The target is a VOC domain-containing protein from a Marinimicrobia bacterium: MKAPFRKSNHAAVLARDLTAARDFYETVMELELLDSSDEQLVFKTGDSFFYVVHDPDRTGTVLEFSVNDLDAAKDRLLNKGCRIIKWEGKGKDCYLQDPFGMIFNLWEENTEK

The starting design is a 68-residue minibinder: GLSEQEILALIAEVEQAMQEYKEEMAAENGIADPKDLGWPVLSKDEYANLIERRHELREQLKAVRANQ

The predicted pose of the binder on its target:
Amino acid sequence: MKAPFRKSNHAAVLARDLTAARDFYETVMELELLDSSDEQLVFKTGDSFFYVVHDPDRTGTVLEFSVNDLDAAKDRLLNKGCRIIKWEGKGKDCYLQDPFGMIFNLWEENTEK
Amino acid sequence: GLSEQEILALIAEVEQAMQEYKEEMAAENGIADPKDLGWPVLSKDEYANLIERRHELREQLKAVRANQ
């Protein structure tokens, strides 16, 4: 069994206007657009992916961690000074903010052994 | 190189794998409709790599069609 919180190599920016965001990242920053939907944009950035995720209520950067047990991690983090930003449940957007201002998504990925 | 028909078949295989991944993840997360999966599932390396492969194949398809 490995570390209980594992950081994803991916990051997302939350944007209210995906059309404007696409124009900026694709034409101004010249990032390679791999996919576009009503819910997100996916860009290739070197050996990684950069996501722009639609959010009608929030902007900003979201990092991501995976855990073996989402509910246990949520309870632990809330007890240690994190707060809920958005919590739609397992398999959906589950954002917290740490005591230092970092916003991150939690994903349940049970490592099998 | 690959023909247009071969590239289209590869795109279809990637899209089938993308759909199967979403169906598996929806089931694992108790979500009835895979379209309701959040970006955390769709950002996983397995799925992101399929997105990239489909993009590469789509670019190859454009090149083949441009030479017809």

The binder reaches across the target's strands with two helices and a connecting loop. The end of its first helix and the loop meet target Lys90, Gly91, Lys92, Trp107, Tyr51 and His10, while its second helix lies along target Glu32, Leu34, Asp35, Lys44 and Phe49. All structures and binding effects here are computed, not measured.

## Design 1

Binder Leu37 grazes target Gly91, while binder Glu52 rests on target Leu34, Lys44 and Phe49, forming a salt bridge with the lysine. What is p.Leu37Phe/p.Glu52Tyr predicted to do to the strength of the complex?

Nothing notable. Phe37 settles against target Gly91 and Trp107, and Tyr52 keeps the packing without the salt bridge. Binder Ser43 loses its backbone hydrogen bond to target Tyr51, so gains and losses may cancel.

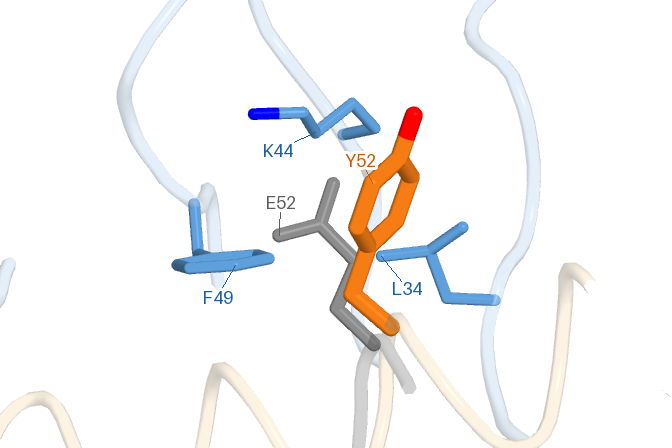
The p.Glu52Tyr mutation beside target Leu34, Lys44 and Phe49, with the old side chain gray, the new one orange and target residues blue. Only one of the repeated predictions is pictured each time, with dashes for its possible hydrogen bonds; some don't hold up in repeat predictions, and the text doesn't count them.

## Design 2

Binder Glu28 makes a backbone hydrogen bond to target Lys90, binder Asn29 touches target Lys90, Gly91 and Trp107, and binder Glu52 pairs with target Lys44. Does p.Glu28Trp/p.Asn29Glu/p.Glu52Ile strengthen predicted binding?

No, it stays about the same. The binder shifts: Trp28 leans on target Lys90, Glu29 pairs with target Lys92, and Ile52 touches target Lys44 and Phe49. These contacts may only make up for the loop's lost hold on target Gly91.

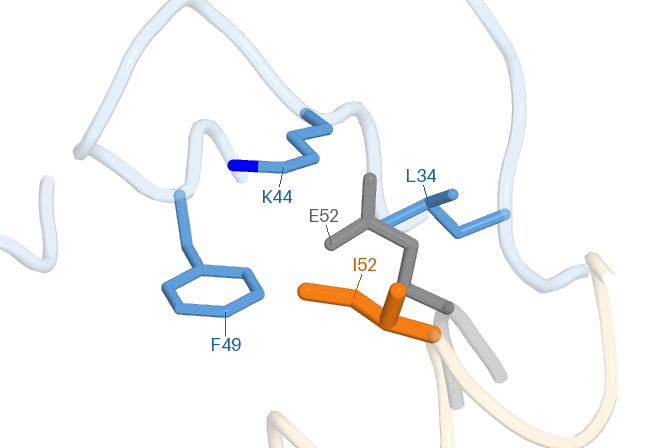
The p.Glu52Ile mutation with target Leu34, Lys44 and Phe49.

## Design 3

Binder Asn29 sits against target Lys90, Gly91 and Trp107, and binder His55 hydrogen-bonds to target Glu32 and rests on Leu34. Is p.Asn29Trp/p.His55Ile predicted to strengthen or weaken binding?

It is predicted to weaken it greatly, and no reliable binding arrangement emerges. Tryptophan may crowd the target's loop, and isoleucine cannot supply histidine's hydrogen bond. Either could be responsible.

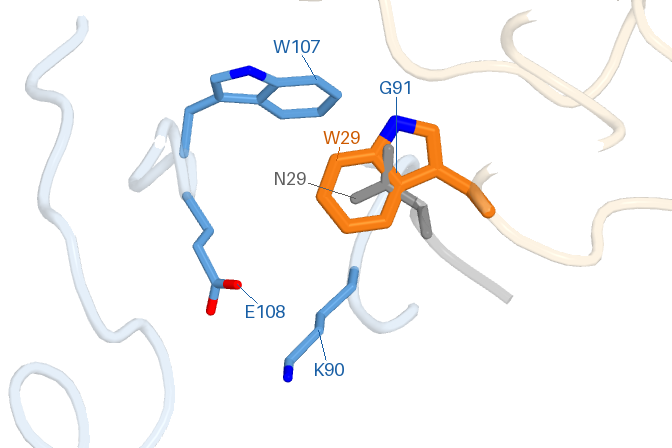
The p.Asn29Trp mutation with target Lys90, Gly91, Trp107 and Glu108.

## Design 4

Binder Asp36 brushes target Lys92, and binder Glu52 forms its salt bridge with target Lys44. Is p.Asp36Glu/p.Glu52Asn expected to harm or help the complex?

Neither; it is roughly neutral. The longer Glu36 reaches target Lys92 for a salt bridge, while Asn52 hydrogen-bonds to target Lys44 and still touches Phe49. One charge pair seems to replace another.

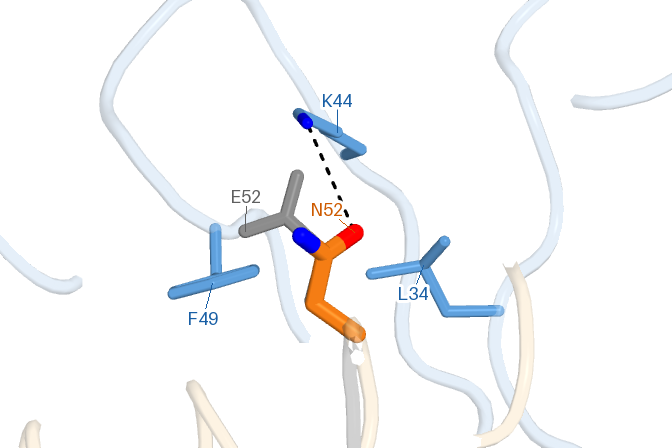
The p.Glu52Asn mutation with target Leu34, Lys44 and Phe49.

## Design 5

In the binder's loop, Ile31 lies against target Gly91 and Lys92, Asp36 grazes target Lys92, and Val41 touches target Gly91 and Trp107. What does p.Ile31Leu/p.Asp36Glu/p.Val41Met do to modelled binding?

Very little. The binder moves, and none of the new side chains keeps a steady contact. A salt bridge from binder Lys44 to target Glu64 and a hydrogen bond from binder Asn29 to target Lys90 may compensate.

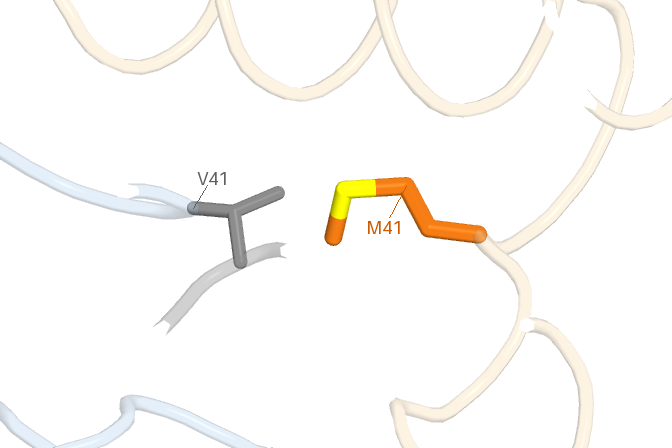
The p.Val41Met mutation, with the old binder laid onto the new pose and no target residue near enough to draw.

## Design 6

Binder Asn29 meets target Lys90, Gly91 and Trp107, and binder Glu52 meets target Leu34, Lys44 and Phe49. Does p.Asn29His/p.Glu52Pro strengthen computed binding?

No, it gets weaker. His29 keeps the same neighbors, but Pro52 reaches only target Phe49. Proline is the likelier cause, since it lacks the backbone NH a helix needs, and other replacements at 52 appear in neutral designs.

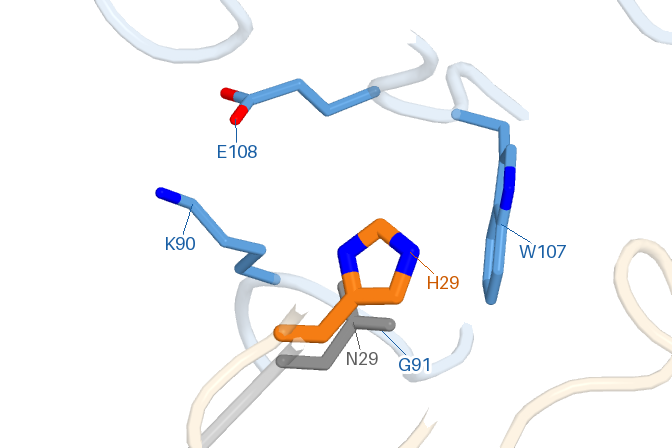
The p.Asn29His mutation with target Lys90, Gly91, Trp107 and Glu108.

## Design 7

Binder Asp45 hydrogen-bonds to target His10, and binder Ile51 rests on target Leu34 and Asp35. Is p.Asp45Gln/p.Ile51Ala predicted to strengthen or weaken binding?

It is predicted to weaken it. Gln45 only skims target Asn9, His10 and Phe49, Ala51 has no lasting contact, and binder Glu52 leaves target Leu34. The second helix probably suffers from losing polar and nonpolar support together.

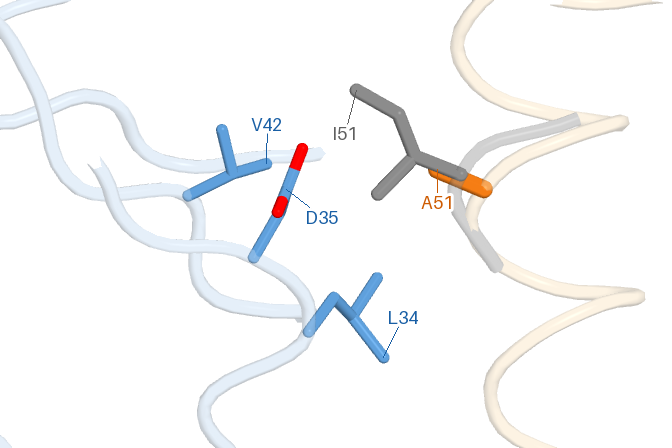
The p.Ile51Ala mutation with target Leu34, Asp35 and Val42.

## Design 8

Binder Lys44 lies on target Trp107 and pairs with Glu109, while binder Ala48 sits against target Phe49. Is p.Lys44Ile/p.Ala48Val harmful or helpful in the prediction?

Harmful. Ile44 finds no steady partner, though Val48 still touches target Phe49. Binder Ile51 loses target Asp35 and binder Glu52 loses target Leu34, suggesting that the branched side chains disturb how the helix sits.

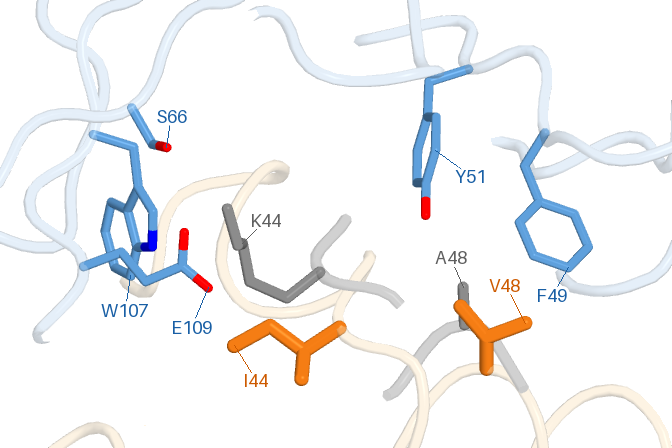
The p.Lys44Ile/p.Ala48Val mutations with target Phe49, Tyr51, Ser66, Trp107 and Glu109.

## Design 9

Binder Asn29 touches target Lys90, Gly91 and Trp107. Binder Ser43 rests on target Tyr51 and makes backbone hydrogen bonds to it and to His10. What is p.Asn29His/p.Ser43Gly expected to do to the strength of the complex?

Nothing of note. His29 again preserves its contacts, and Gly43 keeps the bond to target His10, which needs no binder side chain. This adds to the case against proline in design 6.

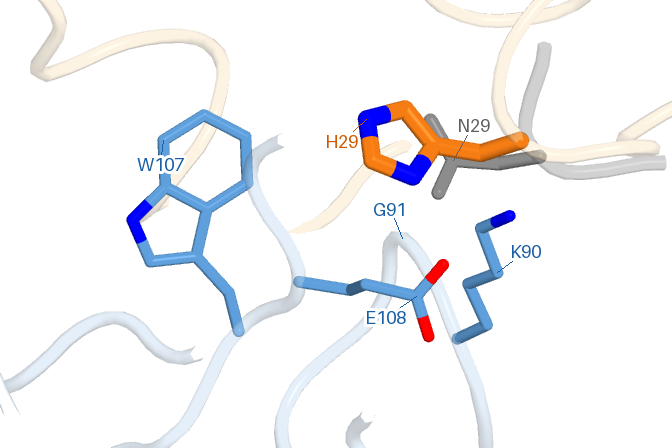
The p.Asn29His mutation beside target Lys90, Gly91, Trp107 and Glu108.

## Design 10

Binder Pro40 nestles against target Lys92, Asn105 and Trp107, and binder Lys44 contacts target Trp107 and Glu109. Does p.Pro40Glu/p.Lys44Gly strengthen predicted binding?

No, it hardly changes. Glu40 hydrogen-bonds to target Asn105 but lies near the like-charged target Asp93, effects that may offset each other. Gly44 has no steady contact, hinting that the lysine is dispensable. The starting design is still the running best.

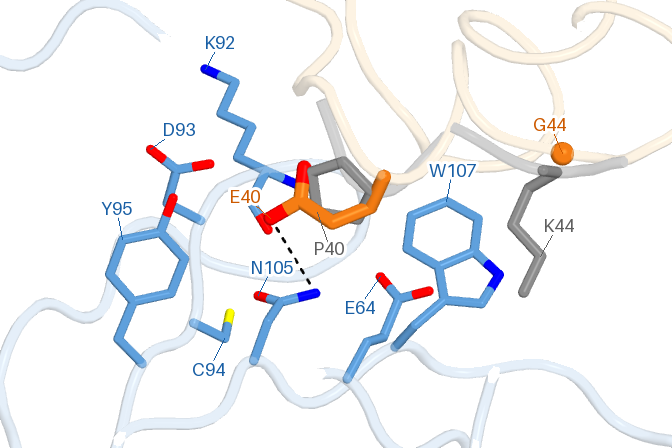
The p.Pro40Glu/p.Lys44Gly mutations with target Glu64, Lys92, Asp93, Asn105 and Trp107.

## Design 11

Binder Ile31 touches target Gly91 and Lys92, and binder Asp45 bonds to target His10. Binder Trp39 covers target Ala12, Tyr51, Val53, Glu64 and Asn105 and hydrogen-bonds to Tyr95. Is p.Ile31Pro/p.Trp39Tyr/p.Asp45Ile predicted to strengthen or weaken binding?

It is predicted to weaken it severely, leaving no dependable model of the complex. Proline may distort the loop, tyrosine may fit differently, and isoleucine removes a polar partner for target His10. Their effects cannot be separated.

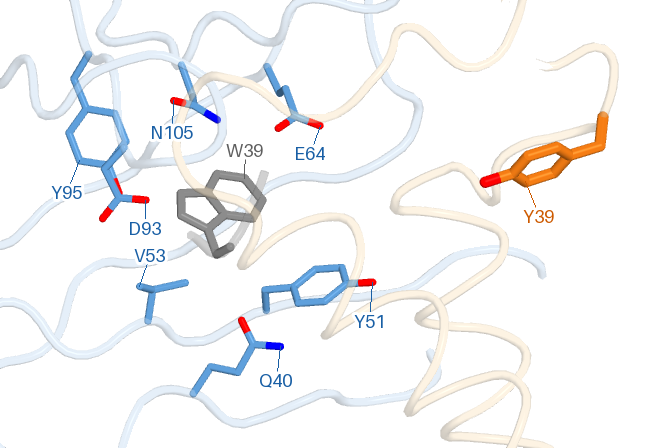
The p.Trp39Tyr mutation, with the variant laid onto the earlier design's pose, near target Gln40, Tyr51, Val53, Glu64 and Tyr95.

## Design 12

Binder Leu8 has no steady target contact, binder Trp39 fills the patch around target Tyr51, Val53 and Glu64, and binder Leu42 skims target Gln40 and Tyr51. Is p.Leu8Lys/p.Trp39Leu/p.Leu42Ser expected to harm or help the complex?

It is expected to help, and this becomes the running best. Leu39 lies against target Glu39, Gln40 and Val53. Ser42 hydrogen-bonds to target Gln40 and makes a backbone bond to Tyr51, while binder Ser43 gives up its backbone bonds to the target. Lys8 makes no steady contact. Smaller side chains may let the loop settle more comfortably, though no single mutation can be credited.

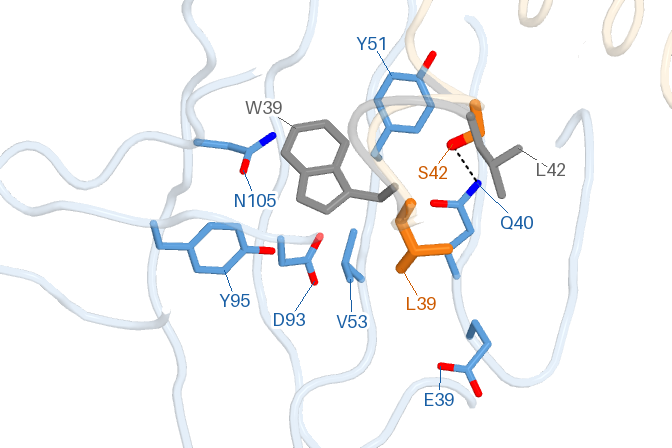
The p.Trp39Leu/p.Leu42Ser mutations with target Glu39, Gln40, Tyr51 and Val53.

## Design 13

In the running best, binder Gly1 has no steady target contact, and binder Lys44 now pairs with target Glu64 while resting on Trp107. What does p.Gly1Ser/p.Lys44Ser do to the computed strength of the complex?

It strengthens it, and both mutations join the running best. Ser1 has no lasting partner, but Ser44 makes a backbone hydrogen bond to target His10, as binder Ser42 now does too. Binder Pro40 also meets target His10, and binder Asp45 meets target Phe49. Serine probably lets this reshaped loop sit closer; the earlier glycine, in a different loop, came with no gain.

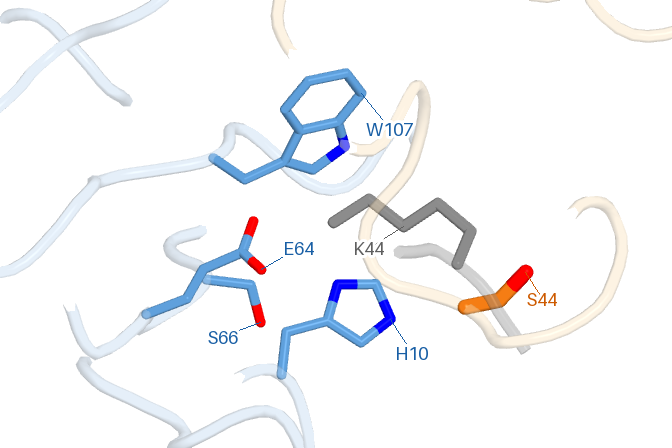
The p.Lys44Ser mutation with target His10, Glu64, Ser66 and Trp107.

## Design 14

Binder Leu39 touches target Glu39 and Gln40, and binder Ile51 touches target Leu34 and Asp35. Does p.Leu39Phe/p.Ile51Ala strengthen modelled binding?

No, it gets much weaker. Phe39 occupies much of the tryptophan's old site, against target Ala12, Tyr51, Val53 and Glu64, and Ala51 keeps both its neighbors. Binder Pro40, however, leaves target His10 and Tyr51, and binder Ser43 leaves target Trp107. The ring may undo the loop's new fit, and alanine offers less surface, but the contacts do not fully explain so large a drop.

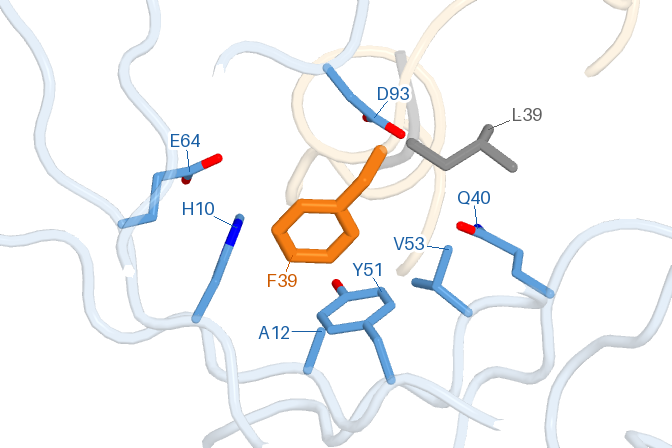
The p.Leu39Phe mutation with target His10, Ala12, Gln40, Tyr51, Val53 and Glu64.

## Design 15

Binder Asn49 lies against target Phe49, and binder His55 bonds to target Glu32 and rests on Leu34. Is p.Asn49Asp/p.His55Asn predicted to strengthen or weaken binding?

It is predicted to weaken it sharply, with no trustworthy placement of the binder. Aspartate may put a charge beside a nonpolar ring, and asparagine may lack histidine's reach and flat surface. Both replacements of His55 accompany large losses, although neither occurs alone.

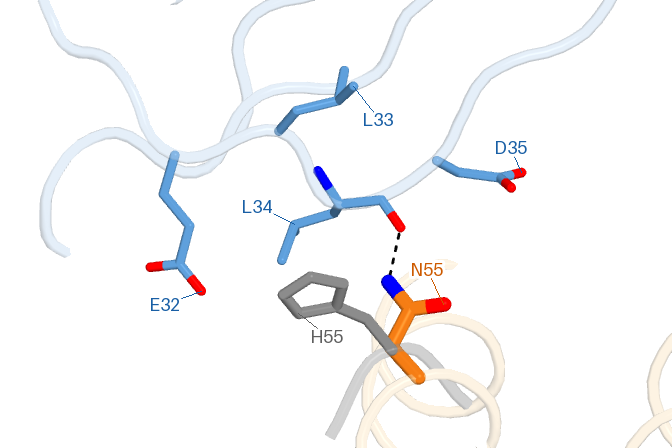
The p.His55Asn mutation with target Glu32, Leu33, Leu34 and Asp35.

## Design 16

Gln5 and Met25, both in the binder's first helix, make no steady contact with the target. Is p.Gln5Glu/p.Met25Leu harmful or helpful to the predicted complex?

Helpful, and both mutations are kept. Leu25 rests on target Trp107, while Glu5 still has no lasting partner. The new nonpolar contact is the likelier explanation, though an indirect effect of Glu5 is possible.

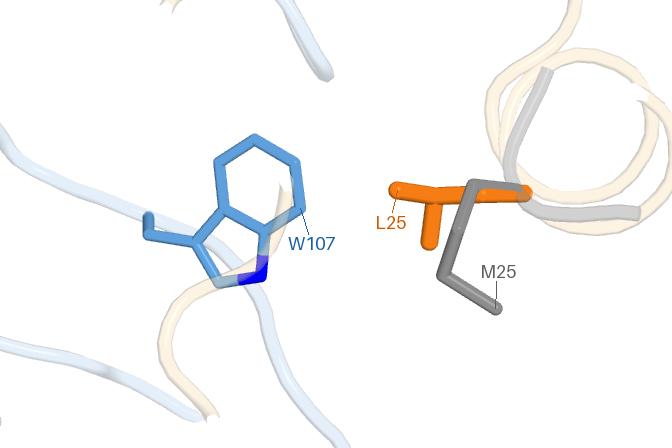
The p.Met25Leu mutation with target Trp107.

## What the target wants

Design 16 is the overall best, with a confident modelled interface and predicted binding far better than the start. It carries p.Gly1Ser/p.Gln5Glu/p.Leu8Lys/p.Met25Leu/p.Trp39Leu/p.Leu42Ser/p.Lys44Ser.

Its sequence is: SLSEEEIKALIAEVEQAMQEYKEELAAENGIADPKDLGLPVSSSDEYANLIERRHELREQLKAVRANQ

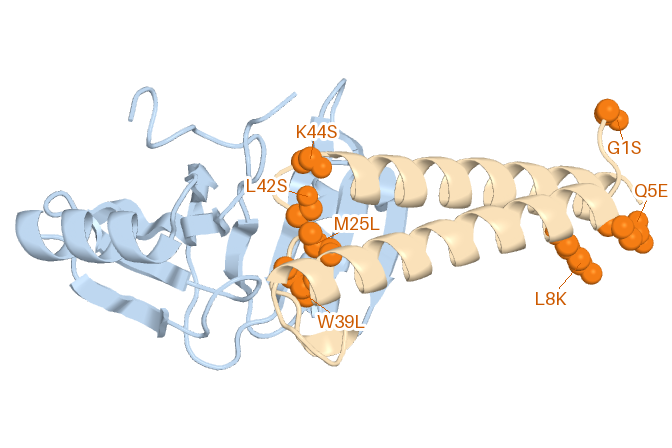
The whole final complex, with the target pale blue, the binder pale orange and side chains that differ from the start as orange spheres.

The predictions favor a binder loop with compact side chains: Leu39 against target Glu39, Gln40 and Val53, Pro40 on target His10 and Tyr51, and serines at 42 and 44 making backbone bonds to target His10. Between them, binder Ser43 bonds to target Ser66 and Glu109. Nearby, nonpolar Leu25 covers target Trp107, while binder Asn29, Ile31 and Gly38 hold the target's loop around Gly91.

Along the second helix, the predictions favor keeping polar Asp45 by target Asn9, small Ala48 on target Phe49, nonpolar Ile51 on target Leu34, positive Arg54 by target Asp35, and His55 between target Glu32 and Leu34. Binder position 52 appears tolerant despite its salt bridge.

The changes to avoid, all seen only in combinations, are replacing binder His55 or Asp45, trimming Ile51 to alanine, and introducing proline at 31 or 52, tryptophan at 29, phenylalanine or tyrosine at 39, aspartate at 49, or isoleucine at 44 with valine at 48.